Researcher: This site mixes greasy and charged side chains across helices, strands and loops, so a binder must fit an uneven surface and pay for the water it displaces. The target is a putative restriction endonuclease domain-containing protein from an Acidobacteriota bacterium.

Its sequence is: MTTEPFRRLRKRINIISVGSATMRKRKKRKGNEPDSSFYVQSAALIGNRVDIDFEIDPPPDIAVEIDLHRDSISKFSIYAALGVGEVWRYDGDMLRIDLLEGEDYISANQSRALPILTGEILTNFLRHMREDENQALLEFDEWIQKQPA

The starting minibinder is: MKEEEIKKIPASLISLLIIVAYKYKKGSPKTKEELIDFLKEQYKNSGIDEKYYEKEKKVLEKILA

Predicted complex (target, then binder):
Amino acid sequence: MTTEPFRRLRKRINIISVGSATMRKRKKRKGNEPDSSFYVQSAALIGNRVDIDFEIDPPPDIAVEIDLHRDSISKFSIYAALGVGEVWRYDGDMLRIDLLEGEDYISANQSRALPILTGEILTNFLRHMREDENQALLEFDEWIQKQPA
Amino acid sequence: MKEEEIKKIPASLISLLIIVAYKYKKGSPKTKEELIDFLKEQYKNSGIDEKYYEKEKKVLEKILA
């Protein structure tokens, strides 16, 4: 029997692309759905900022930040204003999960959107991907198949 | 951390998220083509222009090869 978070996953999931999608202002056009897409990159790889369109609706479920330089400008206030419920911050080694509670993000061990995932699981996966990509994917797939539905 | 390693982090996380999503929709993916098609569907449903995921598609194909 599926749990409530997994039922939401089946109904709707927005995959957050990190590094290939840009938060952009979208003009609504007759005959077109608004493109509701954005991603956040650290400044080190694709520039210092992402364009953020407060008219984007709906927001992604998870925003991923590559936080190598610990920018002084807090993107949390922007994400909170957009209603992004969960942020993953990667510092080059550790992945940390922050959950939106009211207007602020609080540190958490477990993903709210994908409760099967924790910061530790994500961290270990990324470390393993750096050593042996094929083995990391195979072991993760084997591990997740053993988890309850 | 080197620049080329940093560029792989998004694709690594997308691959993981596809595997997770596939488990709860269809079970484990059987081929990399199934993963790519699922990724295309997720990008389409999110409103992301197809051109923005071609880079991830290529990285995914390399990782899963």

Modeller: Every structure and binding effect here is a computed prediction, with nothing measured. The binder has three helices, and the first makes most of the contacts.

Researcher: Would glutamine in place of Tyr43 and tyrosine in place of Glu56, in the binder's second and third helices, be a step backward?

Modeller: Yes, predicted binding worsens. Tyr43 has no stable target contact, and Glu56 only grazes target Ser20. The variant's placement is too uncertain to explain the loss.

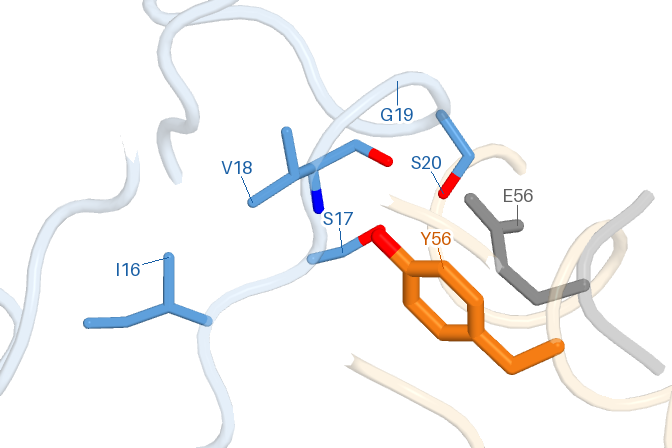
Tyrosine in place of Glu56, laid onto the earlier pose near target Val18 and Ser20, with the old side chain gray, the new one orange and target residues blue. Here and below, any dashes link polar atoms that lie close in one sampled model; only those that persist from model to model count as bonds in the text.

Researcher: Would isoleucine in place of Pro10 and glutamine in place of Ser46 help or hurt?

Modeller: Help, by prediction, giving a new running best. Pro10, in the first helix, lacks a lasting contact, whereas isoleucine reaches target Phe38 and Ile66. In the second helix, Ser46 brushes target Asn14, while glutamine meets target Phe38. Added hydrophobic cover may contribute, but the pose shifts and neither mutation is isolated.

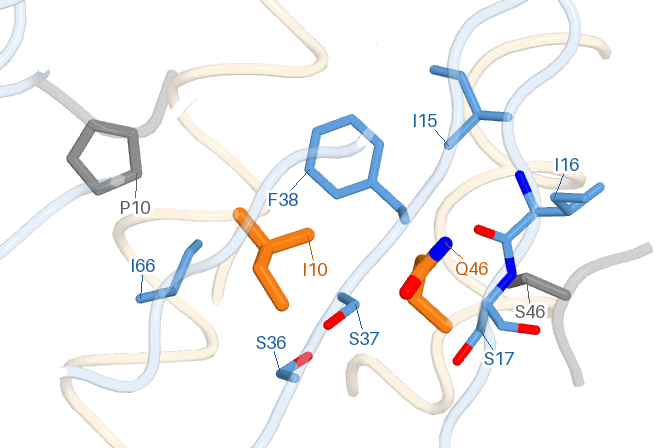
Isoleucine in place of Pro10 and glutamine in place of Ser46, near target Phe38 and Ile66.

Researcher: Would a variant with threonine in place of Leu16 and leucine in place of Val59 be preferred over the running best?

Modeller: No, the running best is predicted to bind far better. Leu16, midway along the first helix, nestles among target Leu117, Leu122, Phe125 and Phe140. Shorter, more polar threonine keeps only Phe140, probably underfilling this pocket. In the third helix, Leu59 retains target Leu137 but loses Asn134 and Leu138.

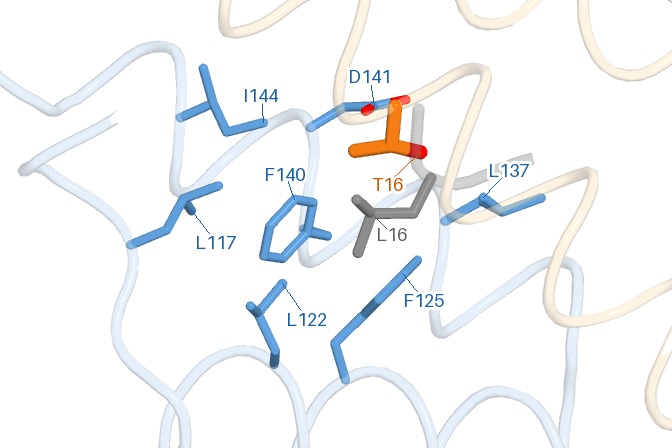
Threonine in place of Leu16, beside target Leu122, Phe125 and Phe140.

Researcher: Would tyrosine in place of Val20 and phenylalanine in place of Val59 be a step backward?

Modeller: No, a predicted step forward, and both mutations carry on. Val20, in the first helix, touches target Leu117, Phe140 and Ile144. Tyrosine trades Phe140 for Leu114 and Ile116, suggesting that this target loop suits a broad ring. Phe59 keeps valine's partners. As the pose shifts, binder Lys23 exchanges its hydrogen bonds to target backbone for a salt bridge with target Asp141.

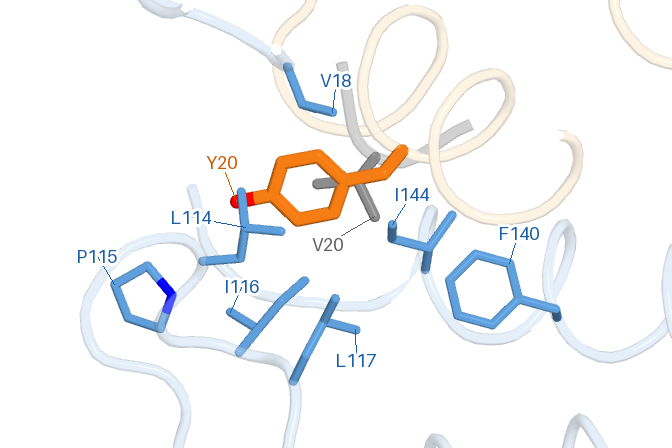
Tyrosine in place of Val20, beside target Leu114, Ile116, Leu117 and Ile144.

Researcher: Would glutamate in place of Ile9 and alanine in place of Leu35 help or hurt?

Modeller: Hurt badly, the predictions say. Ile9, in the first helix, lies against target Ile66, Tyr90 and Leu126. Glutamate holds none of them, and the binder docks differently, plausibly because burying charge there is costly. Position 35, in the second helix, has no consistent target contact either way.

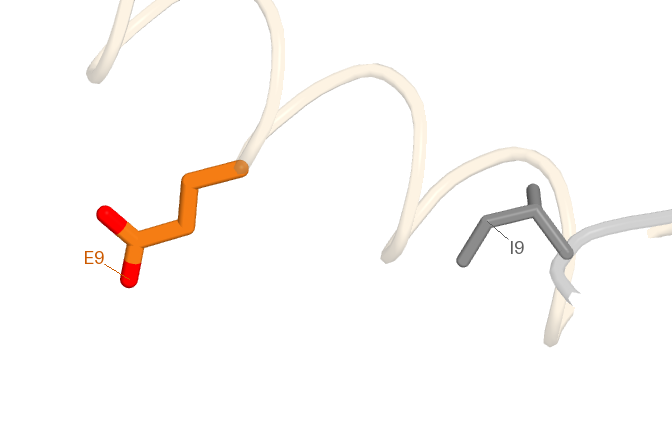
Glutamate in place of Ile9, with the old binder laid onto the new pose and no target residue near enough to draw.

Researcher: Would a variant with isoleucine in place of Leu17 and tyrosine in place of Lys30 be preferred?

Modeller: Yes, it is predicted to bind far better and becomes the running best. Leu17, in the first helix, only skims its neighbours, while isoleucine settles against target Ile13, Ile15, Trp88 and Leu114. Lys30, in the following loop, holds nothing steadily, while tyrosine meets target Leu9 and Arg12. Branching may improve the first fit, and a ring can lie along arginine, but the credit cannot be divided.

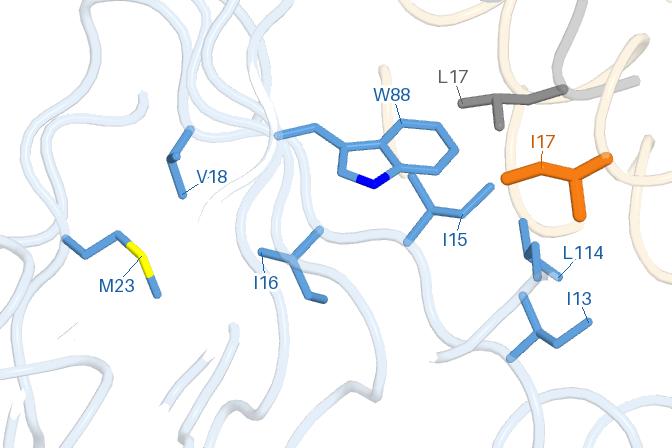
Isoleucine in place of Leu17, among target Ile13, Ile15, Trp88 and Leu114.

Researcher: Would alanine in place of Tyr20 and methionine in place of Phe38 be a step backward?

Modeller: Yes, predicted binding worsens sharply. Tyr20 now covers target Leu114, Pro115, Leu117, Phe140 and Ile144, and hydrogen-bonds to the Pro115 backbone. Alanine hardly reaches, probably leaving a gap. In the binder's second helix, Met38 keeps target Ile15 but swaps Leu9 for Asn14.

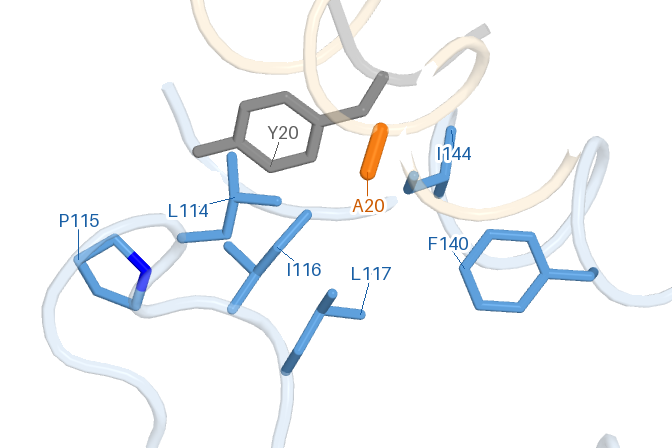
Alanine in place of Tyr20, near target Leu114, Leu117 and Ile144.

Researcher: Would phenylalanine in place of Tyr24 and tyrosine in place of Glu34 help or hurt?

Modeller: Neither, really, in the predictions, so the running best stays. At the end of the first helix, either ring touches target Ile116, Ile144 and Ala149, so the hydroxyl looks dispensable. In the second helix, Tyr34 loses glutamate's contact with target Pro5.

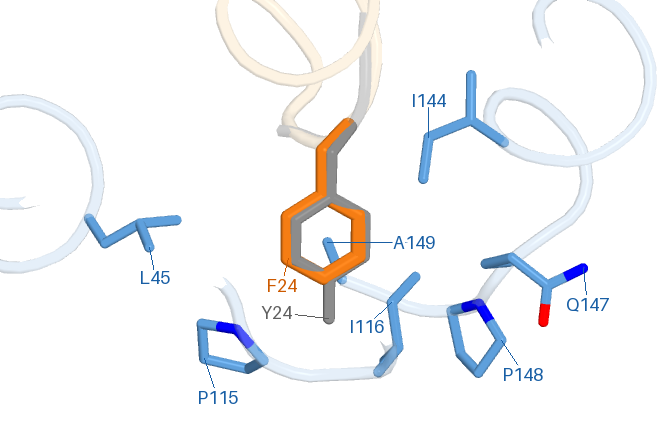
Phenylalanine in place of Tyr24, beside target Ile116, Ile144 and Ala149.

Researcher: Would a variant with phenylalanine in place of Lys23 and isoleucine in place of Tyr30 be preferred?

Modeller: No, the running best is expected to bind far better. Lys23, late in the first helix, pairs with target Asp141 and leans on Ile144 and Gln145. Uncharged phenylalanine cannot form that salt bridge and ends up by target Arg12 in a different pose. Ile30 loses target Leu9 and only grazes Arg12 and Ile13. Either loss could be responsible.

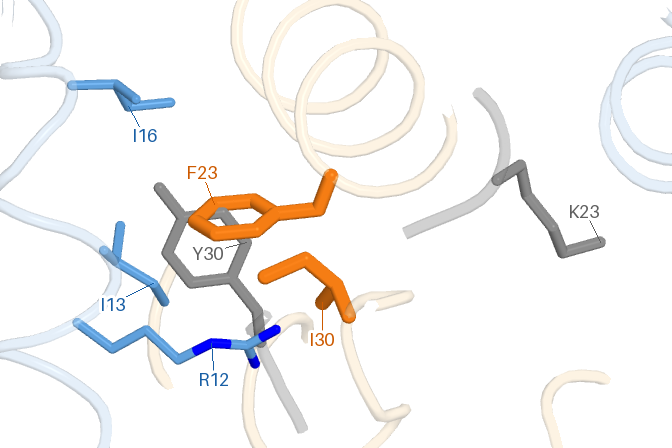
Phenylalanine in place of Lys23 and isoleucine in place of Tyr30, near target Arg12 and Ile13.

Researcher: Would methionine in place of Leu16 and glutamine in place of Glu56 be a step backward?

Modeller: No, more like standing still in predicted binding, and neither is kept. Methionine retains target Leu122, Phe125 and Phe140 and adds Leu117. Unlike threonine, it seems long and greasy enough for the pocket. Position 56 just brushes target Leu137 either way.

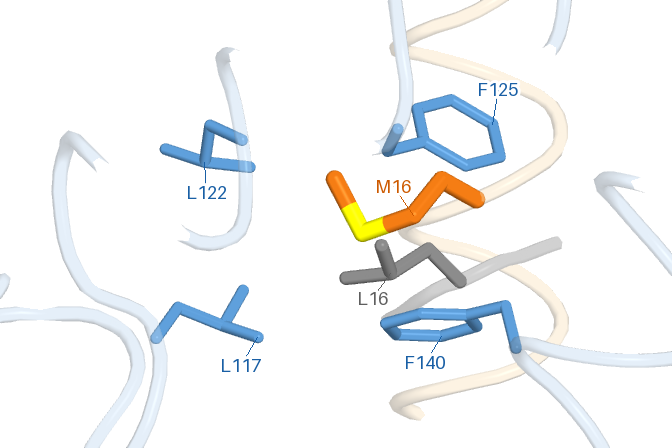
Methionine in place of Leu16, among target Leu117, Leu122, Phe125 and Phe140.

Researcher: Would glutamate in place of Tyr24 and lysine in place of Leu35 help or hurt?

Modeller: Hurt greatly, as modelled. Glutamate loses target Ile116 and Ile144 and scarcely reaches Ala149, while binder Tyr20 loses its hydrogen bond. Since phenylalanine is tolerated, this patch probably wants a nonpolar surface. Lys35 also gives up leucine's faint contact with target Leu9 and might unsettle the binder's fold.

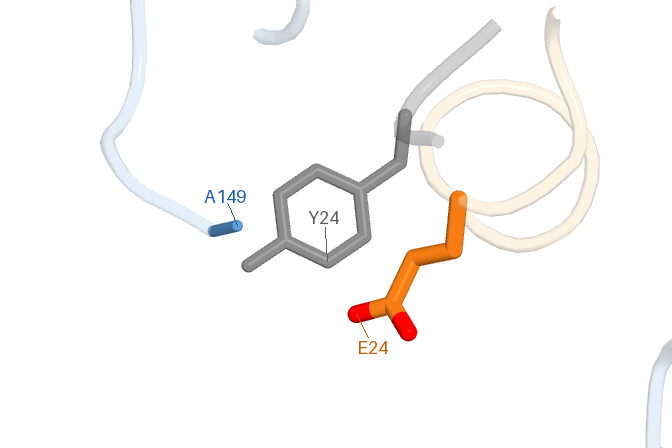
Glutamate in place of Tyr24, near target Ala149.

Researcher: Would a variant with glutamine in place of Tyr20 and asparagine in place of Lys44 be preferred?

Modeller: No, the running best has far better predicted binding. Lys44, in the second helix, has no regular target partner, so suspicion falls on replacing Tyr20's ring with a polar amide. The variant has no reliable pose to support that inference.

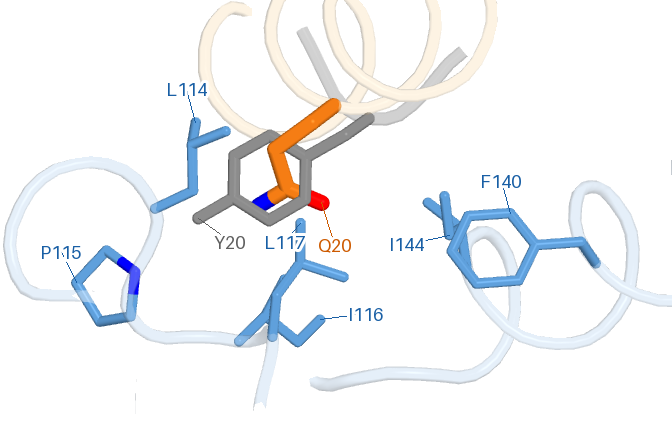
Glutamine in place of Tyr20, near target Pro115, Leu117 and Phe140.

Researcher: Would asparagine in place of Ile14 and aspartate in place of Glu34 be a step backward?

Modeller: Yes, a large one in the predictions. Asn14, in the first helix, loses isoleucine's light touch on target Ile15, and Asp34 meets target Leu9 instead of Pro5. Binder Ile17 also loses target Trp88. These modest changes hardly explain the drop, though both new residues are poor helix formers.

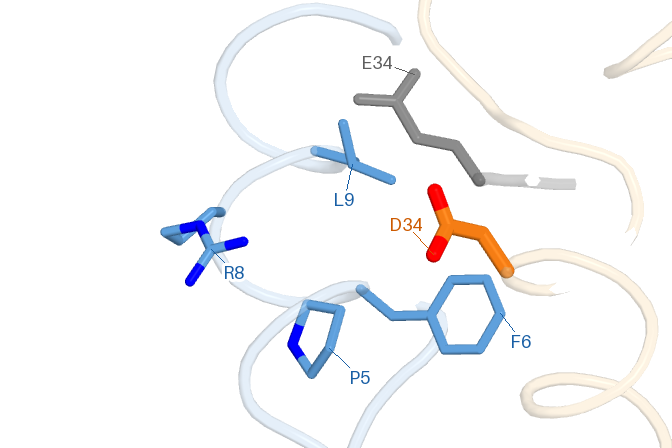
Aspartate in place of Glu34, near target Pro5 and Leu9.

Researcher: Would methionine in place of Tyr20 and tyrosine in place of Pro29 help or hurt?

Modeller: Hurt, with a steep predicted loss. Methionine keeps most of Tyr20's partners but loses target Pro115 and the hydrogen bond, so greasiness alone may not suffice. Tyr29 also gives up proline's contact with target Arg12, and may loosen the binder's loop.

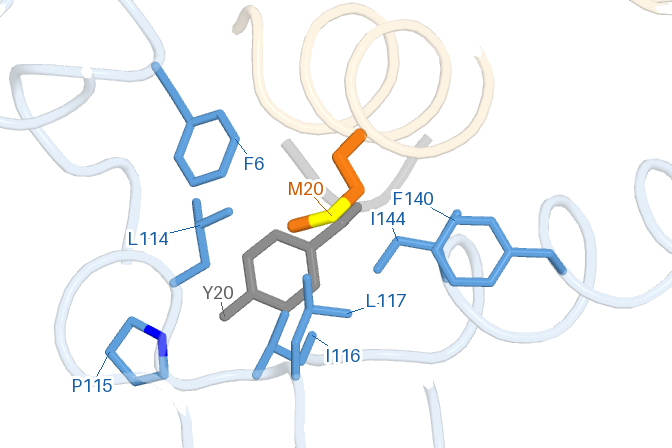
Methionine in place of Tyr20, beside target Leu114, Leu117, Phe140 and Ile144.

Researcher: Would a variant with methionine in place of Glu3 and arginine in place of Lys7 be preferred?

Modeller: No, neither design is predicted to bind better, so the running best stands. Both original residues, early in the first helix, lack firm target contacts. Methionine picks up target Leu45 and arginine finds nothing, suggesting little to gain at this rim.

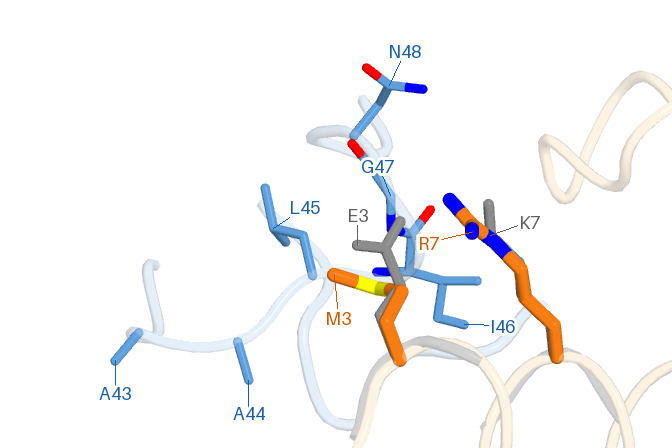
Methionine in place of Glu3 and arginine in place of Lys7, near target Ala44 and Leu45.

Researcher: Would lysine in place of Ile10 and aspartate in place of Asn45 be a step backward?

Modeller: No, predicted binding stays about level, and neither is adopted. Ile10 touches target Val64 and Ile66, while lysine touches Ser36, Phe38 and Ile66. Its hydrocarbon stem may supply the packing while its charge stays in water. Position 45, in the second helix, has no steady partner either way.

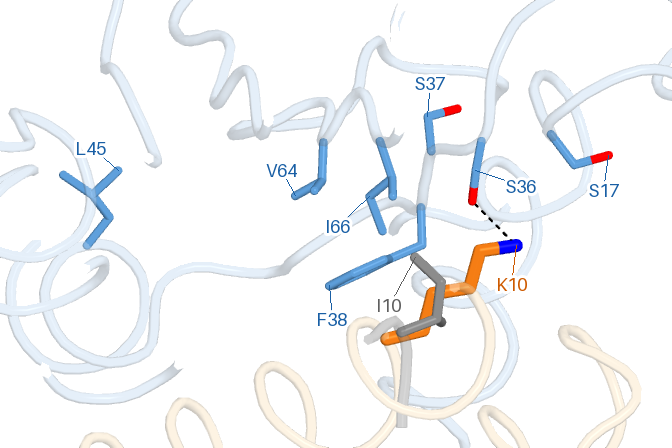
Lysine in place of Ile10, beside target Ser36, Phe38 and Ile66.

Researcher: Would valine in place of Tyr20 and serine in place of Gln46 help or hurt?

Modeller: Hurt, the predictions indicate. Both restore starting residues. Valine touches target Ile116, Leu117, Phe140 and Ile144 but loses Leu114, Pro115 and the hydrogen bond. Position 46 makes only glancing contacts either way, so the lost tyrosine is the likelier cause.

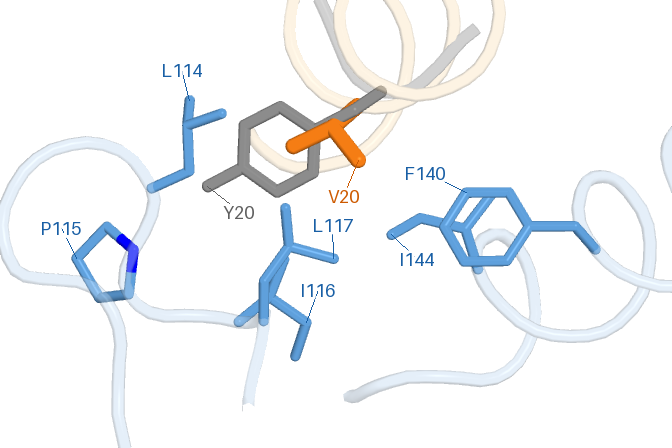
Valine in place of Tyr20, beside target Ile116, Leu117, Phe140 and Ile144.

Researcher: Which design comes out best, and what does this target want?

Modeller: The best carries Ile10, Ile17, Tyr20, Tyr30, Gln46 and Phe59. It has a confidently modelled interface and is predicted to bind far better than the starting design.

Its sequence is: MKEEEIKKIIASLISLIIIYAYKYKKGSPYTKEELIDFLKEQYKNQGIDEKYYEKEKKFLEKILA

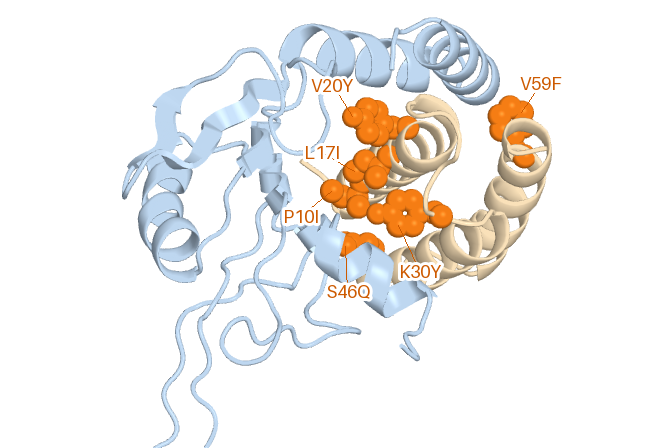
The whole final complex, with the target pale blue, the binder pale orange and side chains that differ from the start as orange spheres.

Modeller: The predictions favor a hydrophobic face along the binder's first helix: Ile9 and Leu13 against the target's strands and Leu126, leucine or methionine at 16, Ile17 by target Trp88, and an aromatic ring at 24. At 20 they favor tyrosine, which combines broad packing with a hydrogen bond to the backbone of target Pro115. Around that face, they favor Lys23 opposite target Asp141, Tyr30 against target Leu9 and Arg12, and Phe59 on target Leu137 and Leu138. Binder positions 3, 7, 10 and 45 appear more forgiving.

They disfavor negative charge at 9 or 24, a small polar residue at 16, and alanine, valine, methionine or glutamine at 20. Because the mutations come in pairs, each single-position preference remains an inference.